Editing a nanobody against a 14-3-3-like protein

The target is 14-3-3-like protein GF14 iota isoform X1, from Camelina sativa.

Target sequence: MSSSGSDKERETFVYMTKLSEQAERYDEMVETMKKVARVNSELTVEERNRLSVGYKNVIRARRASWKIMSSIKQNEECKGNESNVKHIKGYRQKVEDELANICQDILKPH

Starting nanobody, numbered sequentially rather than by an antibody scheme: QVQLQESGGGLVQAGGSLRLSCAASGSTSDALLMGWYRQAPGKQREFVAISFDGFTPYAGSVKGRFTISRDNAKNTVYLQMNSLEPEDTAVYYCNVLGTQGGYWGQGTQVTVSA

Co-folded model of the target and the binder:
């Protein structure tokens, strides 16, 4: 068993991704699946699918936040609340930055 | 399984425009996220743009110059690249994230000359 320590570590990470998926903790699910991918072996079909599910849910959450802020921004524009529009744009930019980081990360390692 | 066919790369002078296309076939109804990444010589692959349920985030370096669009009926994603700069020179990769995992195209070279 030339890699038994690494195999046990990988098995633990795979189990933890299953737990985080069941708990609907998708940010943790993605983080833990990245650890599986860093262990010296290719992802199985099931593991690739699990990572895909994790990223889709993480992205969906950021999209929901972005849409809410865009709706609030539109309402404040109609009211002429320029200071609030500026604050909302800043907060929306923060969500866009998080999403860009997620997207940069999404397909490593392939 | 998803198969990706890219087109539209080539040589262009700075300030010019190119339009990349990527058609997904196979499990096309499952292509939930489609997008573009690029890799310049000696650099890590970087995110450019994605399209996901009408949501189109961009990397900061391309905002205002590049526009991603998607034809869901054809499962095709496009990248309109305007005001091209030599720094945009890279191999551009199409990517799809579906229910069966992530898939890459073979890449298309974009070269922007001064």
């Amino acid at each position: 068993m030339s890699s038994s320590g690494s195999d046990k570590e990988r098995e633990t990470f795979v189990y933890m991704t299953k737990l985080s998926e069941q708990a609907e903790r998708y940010d943790e699910m993605v983080e833990t699946m990245k650890k599986v991918a860093r262990v010296n072996s290719e992802l199985t079909v099931e593991e690739r699918n699990r990572l895909s599910v994790g990223y889709k849910n993480v992205i969906r959450a950021r999209r929901a936040s972005w849409k809410i802020m865009s709706s609030i921004k539109q309402n404040e524009e109609c009211k002429g609340n320029e200071s609030n529009v500026k604050h909302i744009k800043g907060y929306r930019q923060k969500v866009e930055d998080e999403l860009a980081n997620i997207c940069q990360d999404i397909l490593k390692p392939h | 399984q998803v198969q990706l066919q890219e087109s539209g790369g080539g040589l262009v002078q700075a300030g010019g425009s190119l339009r990349l296309s990527c058609a997904a076939s196979g499990s096309t109804s499952d292509a939930l996220l489609m997008g573009w990444y690029r890799q310049a010589p000696g650099k890590q692959r970087e995110f450019v743009a994605i399209s996901f349920d009408g949501f189109t985030p961009y990397a900061g370096s391309v905002k205002g110059r590049f526009t991603i669009s998607r034809d869901n009926a054809k499962n095709t994603v496009y990248l309109q690249m305007n005001s091209l700069e030599p720094e945009d020179t890279a191999v551009y990769y199409c990517n799809v994230l579906g229910t069966q995992g992530g898939y890459w195209g073979q890449g298309t070279q974009v070269t922007v000359s001064a």

All structures and outcomes here come from computation, not from experiment.

1. Q: Would editing the binder's leucine 97 to tyrosine give us a better predicted binder? A: No, a worse one. In CDR3, Leu97 rests against the target's Ser52 and Ile106. The tyrosine variant cannot be placed reliably, so its contacts offer no explanation.

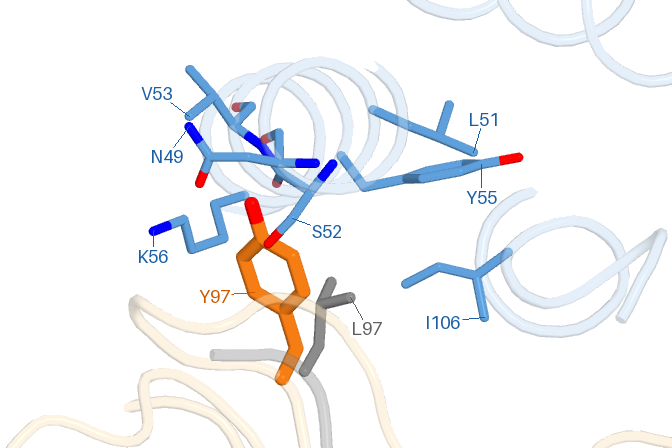
Leucine 97 to tyrosine, overlaid on the earlier pose, with the old side chain gray, the new one orange, and target residues including Ser52, Tyr55 and Ile106 blue. Dashes in these pictures mark polar contacts in a single prediction; the text goes by what most predictions agree on, which may be fewer bonds.

2. Q: Is phenylalanine 55 to leucine predicted to be affinity-enhancing, affinity-reducing or neutral? A: Affinity-reducing, by prediction. This CDR2 ring lies against the target's Arg63, Trp66 and Leu99. Leucine may be too small to span them, though the variant has no dependable pose to show it.

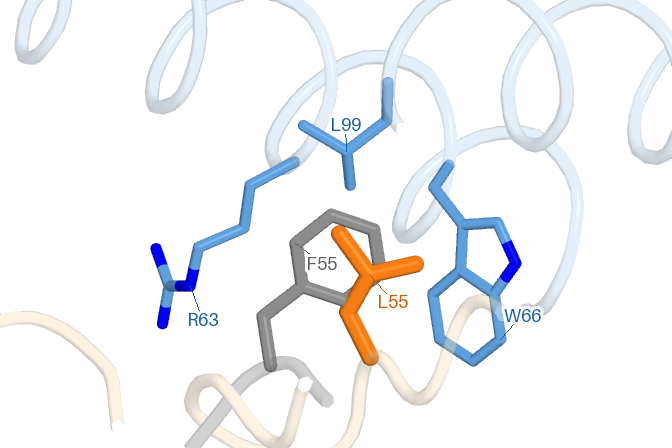
Phenylalanine 55 to leucine, beside target Arg63, Trp66 and Leu99.

3. Q: How is modelled binding affected by phenylalanine 52 to tyrosine? A: Hardly at all, so Phe52 stays. In CDR2, it contacts the target's Ile59 and Arg60. Tyrosine keeps Ile59 but trades Arg60 for Arg63. The pose shifts, and the binder's framework loses contacts with target Cys103 while gaining others with Ala100 and Gln104, apparently an even exchange.

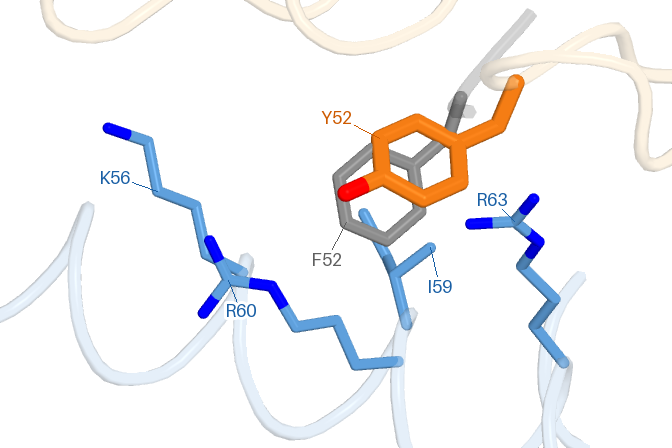
Phenylalanine 52 to tyrosine, beside target Ile59, Arg60 and Arg63.

4. Q: In predicted binding, is phenylalanine 52 to isoleucine an improvement or a regression from the running best? A: A regression. No trustworthy pose emerges. Since tyrosine is tolerated, a flat ring may suit the target surface around Ile59 better than a branched chain.

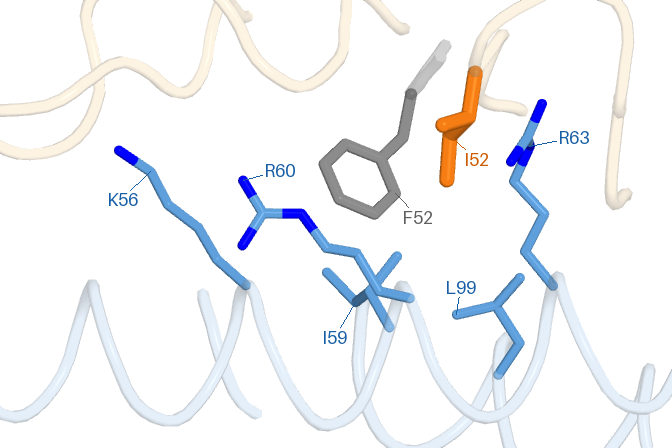
Phenylalanine 52 to isoleucine, near target Lys56, Ile59 and Arg60.

5. Q: Is phenylalanine 55 to aspartate predicted to strengthen or weaken binding? A: It is predicted to weaken it. The variant's placement is uncertain, but a short, charged side chain is plausibly a poor partner for the target's hydrophobic Trp66 and Leu99, even with Arg63 nearby.

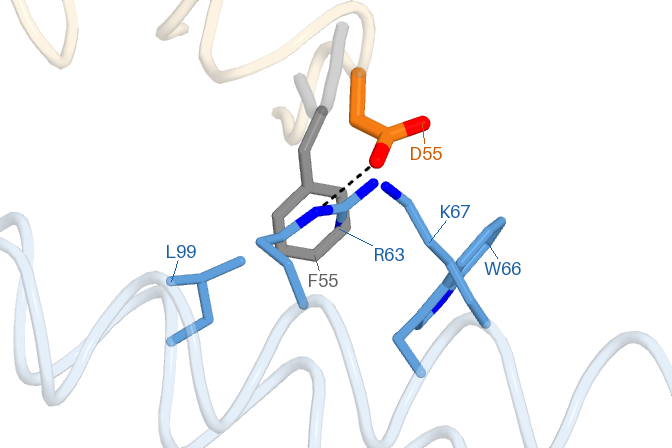
Phenylalanine 55 to aspartate, near target Arg63, Trp66, Lys67 and Leu99.

6. Q: How does computed binding shift, if at all, with aspartate 53 to tyrosine? A: It shifts far downward. Asp53, in CDR2, lies against target Arg63 and hydrogen-bonds to it through its own backbone. Added bulk or lost negative charge beside that arginine could be responsible, but without a reliable pose we cannot tell.

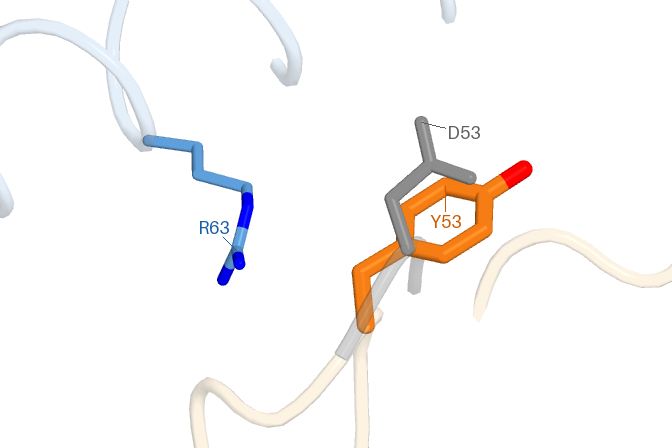
Aspartate 53 to tyrosine, beside target Arg63.

7. Q: Would ordering phenylalanine 55 to tryptophan give us a better predicted binder? A: No, an equivalent one, so Phe55 stays. Tryptophan keeps the target's Arg63, Trp66 and Leu99 and also reaches Arg62. Meanwhile, binder Phe47 loses its packing and backbone hydrogen bond with target Gln104, which may cancel the gain.

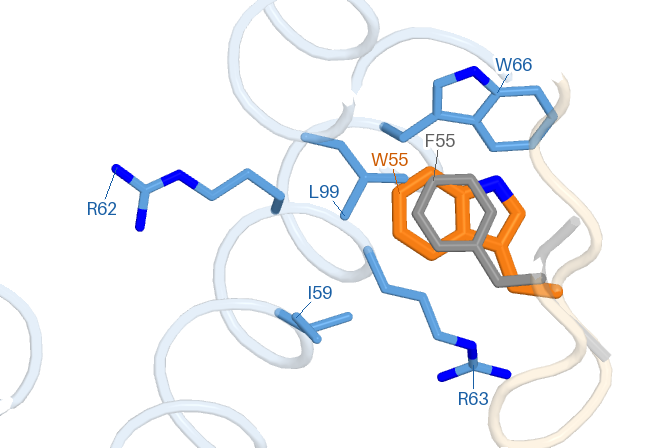
Phenylalanine 55 to tryptophan, with target Arg62, Arg63, Trp66 and Leu99.

8. Q: Should we expect leucine 97 to isoleucine to enhance affinity, reduce it or be neutral? A: It reduces predicted affinity. Branching closer to the backbone may spoil the fit against the target's Ser52 and Ile106, although the modelled complex is too uncertain to confirm this.

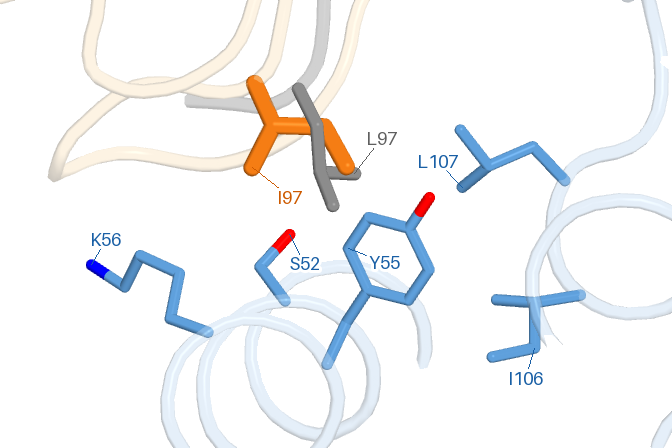
Leucine 97 to isoleucine, near target Ser52, Tyr55 and Ile106.

9. Q: How is predicted binding affected by phenylalanine 55 to tyrosine? A: Very negatively, and the variant finds no convincing pose. The only addition is a hydroxyl. Because the larger tryptophan is tolerated, the trouble may be a polar group at the ring's tip, near the target's Trp66 and Leu99, rather than bulk alone.

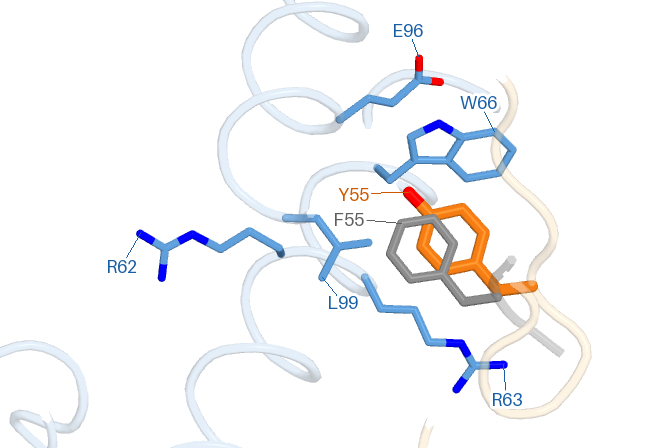
Phenylalanine 55 to tyrosine, with target Arg63, Trp66, Glu96 and Leu99.

10. Q: For modelled binding, is leucine 97 to aspartate an improvement or a regression? A: Neither; it performs on par and is not kept. Contacts with the target's Ser52 and Ile106 give way to a salt bridge with its Lys56. As the pose shifts, binder Gln100 gains a hydrogen bond to the backbone of target Ile106, while binder Leu32 and Tyr37 leave target Lys56 and Cys103, respectively. The gains and losses seem to balance.

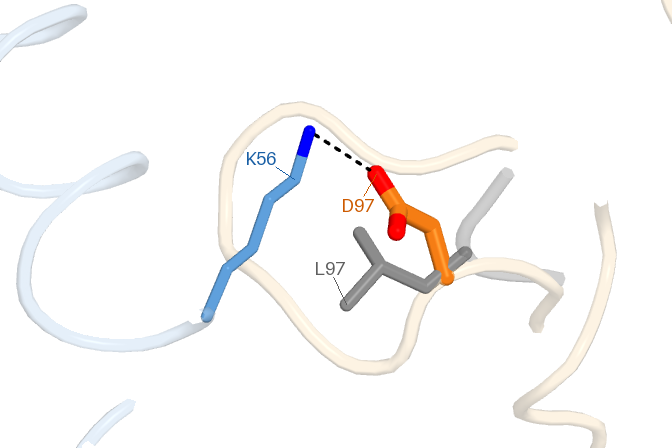
Leucine 97 to aspartate, beside target Lys56, with the old binder overlaid on the new pose.

11. Q: Is leucine 32 to threonine predicted to strengthen or weaken binding? A: It is predicted to strengthen it, and Thr32 enters the running best. In CDR1, Leu32 presses against target Lys56, whereas threonine only grazes it. The backbone of binder Leu97 gains a hydrogen bond to that lysine, so the smaller side chain may leave Lys56 room to reach a polar partner.

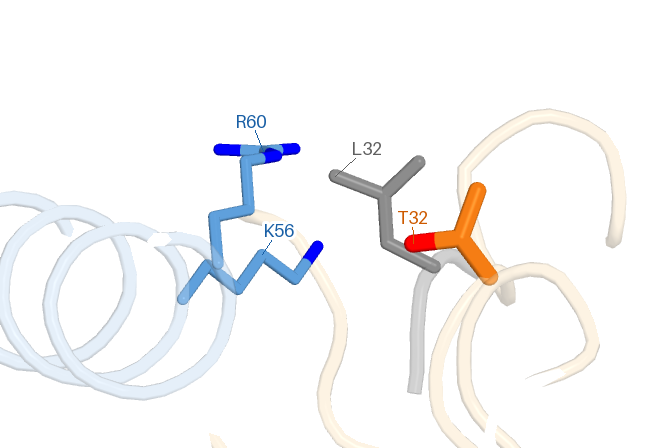
Leucine 32 to threonine, beside target Lys56 and Arg60.

12. Q: Which way, if any, does predicted binding move with aspartate 30 to glycine? A: It stays about level, and Asp30 remains. This CDR1 residue hydrogen-bonds through its backbone to target Lys56, while glycine makes no consistent contact. That bond appears to contribute little.

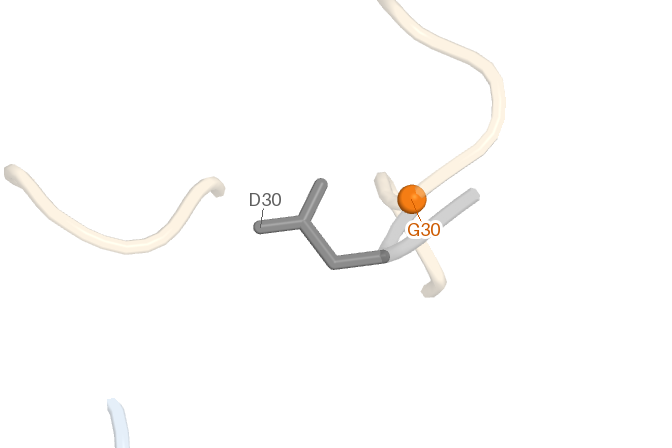
Aspartate 30 to glycine, with no target residue close enough to draw.

13. Q: With Thr32 in place, would leucine 97 to tyrosine give us a better predicted binder? A: Yes, a better one, and Tyr97 is carried forward. It keeps the target's Ser52 and Ile106 and adds Tyr55, plausibly a favorable aromatic pairing. Binder positions 97 and 30 both lose their contacts with target Lys56. The same edit fares worse in trial 1, and only position 32 differs, so its value depends on that residue.

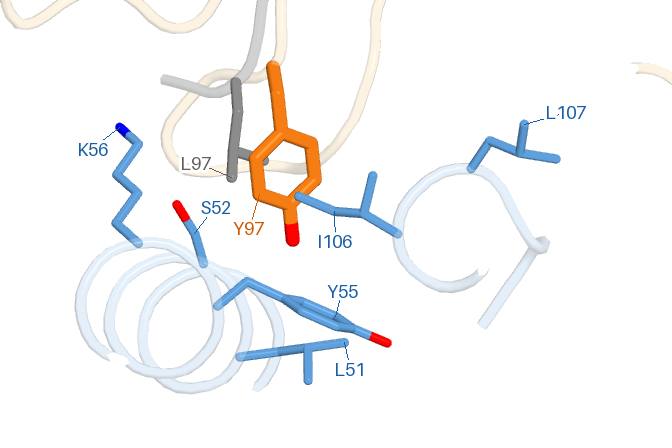
Leucine 97 to tyrosine, among target Ser52, Tyr55, Lys56 and Ile106.

14. Q: How would you classify proline 57 to leucine: affinity-enhancing, affinity-reducing or neutral? A: Strongly affinity-reducing, in the prediction. Pro57, in CDR2, touches target Leu99, and leucine reaches Glu96 as well. Elsewhere, binder Phe52 trades target Lys56 for Arg63, binder Phe47 loses packing against target Gln104, and binder Thr99 loses its backbone bond to target Asn49. Proline's rigidity may help hold the wider interface in register.

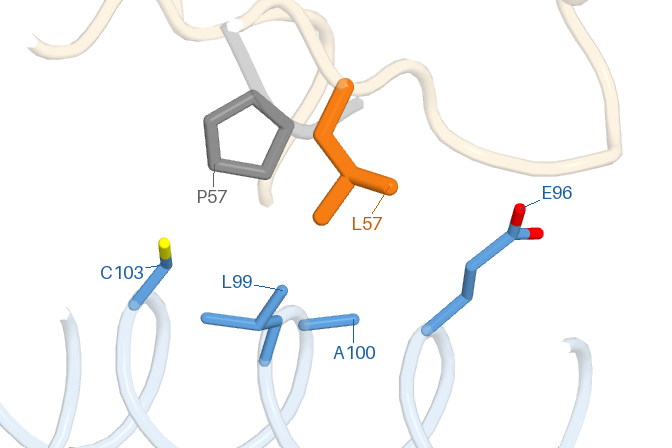
Proline 57 to leucine, near target Glu96, Leu99, Ala100 and Cys103.

15. Q: How is computed binding affected by editing the binder's threonine 99 to asparagine? A: Positively, so Asn99 joins the running best. Either residue at this CDR3 position makes the same backbone-to-backbone hydrogen bond with target Asn49, so the contacts do not explain the gain.

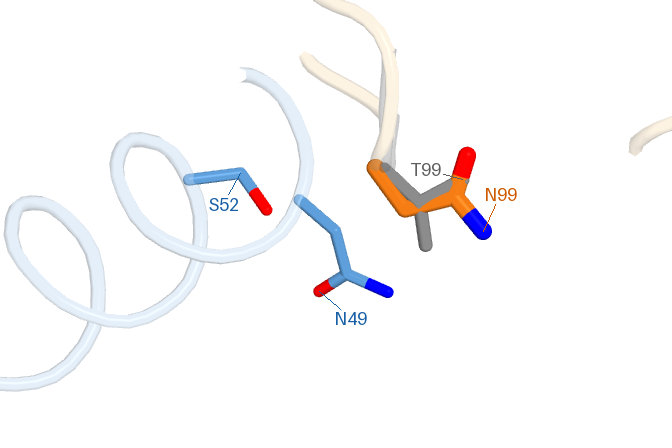
Threonine 99 to asparagine, beside target Asn49 and Ser52.

16. Q: Against the running best, is phenylalanine 52 to leucine an improvement or a regression in predicted binding? A: A regression. Leucine retains the target's Lys56 and Ile59 but loses Arg60. Binder Gln100 also loses packing against target Val45 and Arg48, although binder Gly98 gains a backbone hydrogen bond to target Ser52. As with isoleucine, hydrophobicity alone seems not to replace the ring.

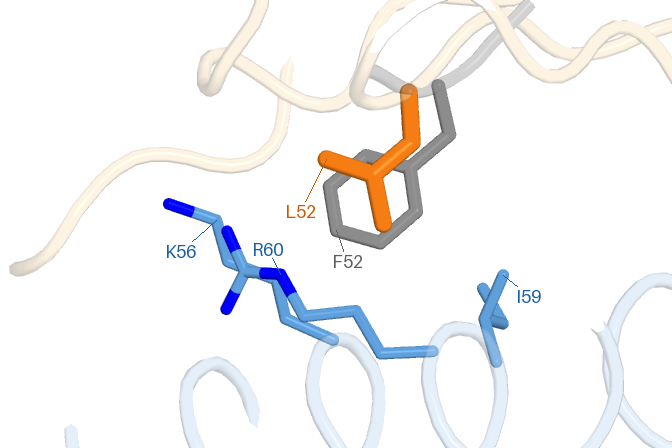
Phenylalanine 52 to leucine, with target Lys56, Ile59 and Arg60.

17. Q: Is editing the binder's glutamine 100 to asparagine expected to strengthen or weaken binding? A: It is expected to weaken it. Gln100, in CDR3, nestles against the target's Val45 and Arg48, hydrogen-bonding to the Val45 backbone and to Arg48. Asparagine, one carbon shorter, merely brushes this area, suggesting that the amide needs the longer reach. New hydrogen bonds from binder Asn99 to target Asn49 and Lys56 apparently do not compensate.

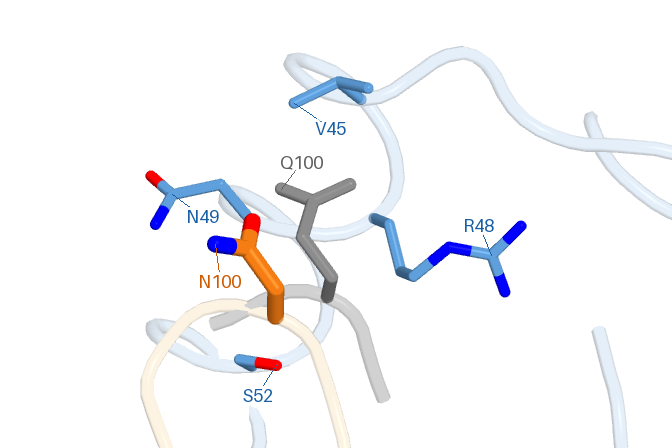
Glutamine 100 to asparagine, near target Val45, Arg48, Asn49 and Ser52.

18. Q: How does modelled binding shift, if at all, with phenylalanine 55 to leucine on the present running best? A: It shifts far downward. Leucine keeps target Arg63 but loses Trp66 and Leu99, supporting the idea that this patch needs a broad hydrophobic ring. A new hydrogen bond from binder Asn99 to target Lys56 does not rescue the variant.

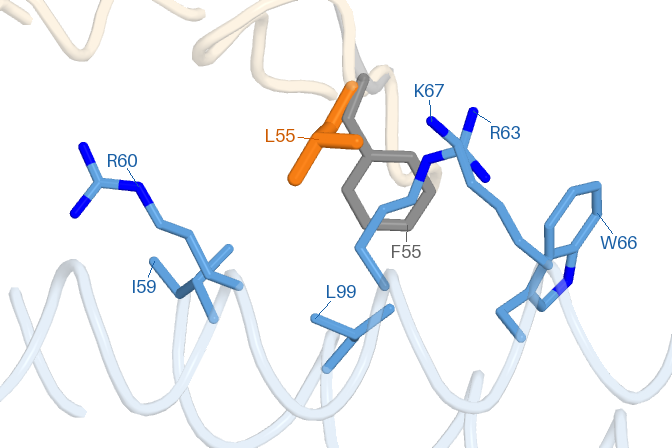
Phenylalanine 55 to leucine, with target residues including Arg63, Trp66 and Leu99.

The best design overall comes from trial 15 and carries leucine 32 to threonine, leucine 97 to tyrosine and threonine 99 to asparagine. It is predicted to bind far better than the start, with moderate confidence in its modelled interface.

Final sequence: QVQLQESGGGLVQAGGSLRLSCAASGSTSDATLMGWYRQAPGKQREFVAISFDGFTPYAGSVKGRFTISRDNAKNTVYLQMNSLEPEDTAVYYCNVYGNQGGYWGQGTQVTVSA

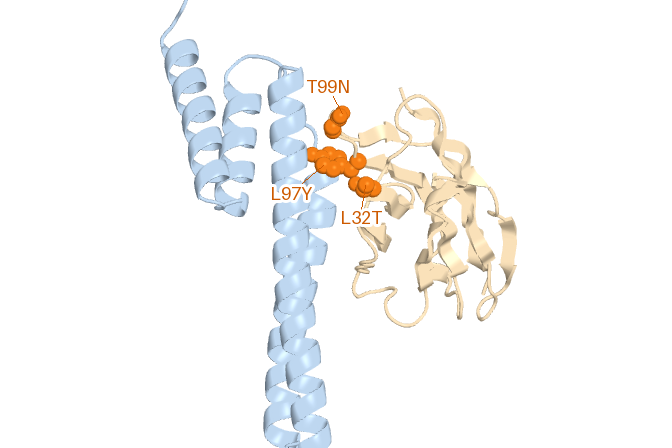
The whole final complex, with the target pale blue, the binder pale orange and the side chains that differ from the start as orange spheres.

What, then, does this target want from a binder? In CDR2, the predictions favor aromatic rings against its helices: phenylalanine or tryptophan at 55 for target Arg63, Trp66 and Leu99, and phenylalanine or tyrosine at 52 for target Ile59. They also favor keeping binder Pro57 and Asp53, the latter forming a salt bridge with target Arg60 in the final model.

In the other loops, they favor the small, polar Thr32 and, alongside it, Tyr97 against target Ser52, Tyr55 and Ile106. They prefer asparagine at binder position 99 and glutamine's long amide at 100. The binder's framework, untested by edits, supplies Tyr37, Arg45, Phe47 and Trp104 along the target stretch from Ala100 to Leu107, plus a salt bridge from Lys63 to target Glu96.

The predictions argue against aliphatic replacements for either CDR2 ring, aspartate or tyrosine at 55, tyrosine at 53, leucine at 57, isoleucine at 97 and a shorter amide at 100. They also favor retrying a rejected edit once its surroundings have changed.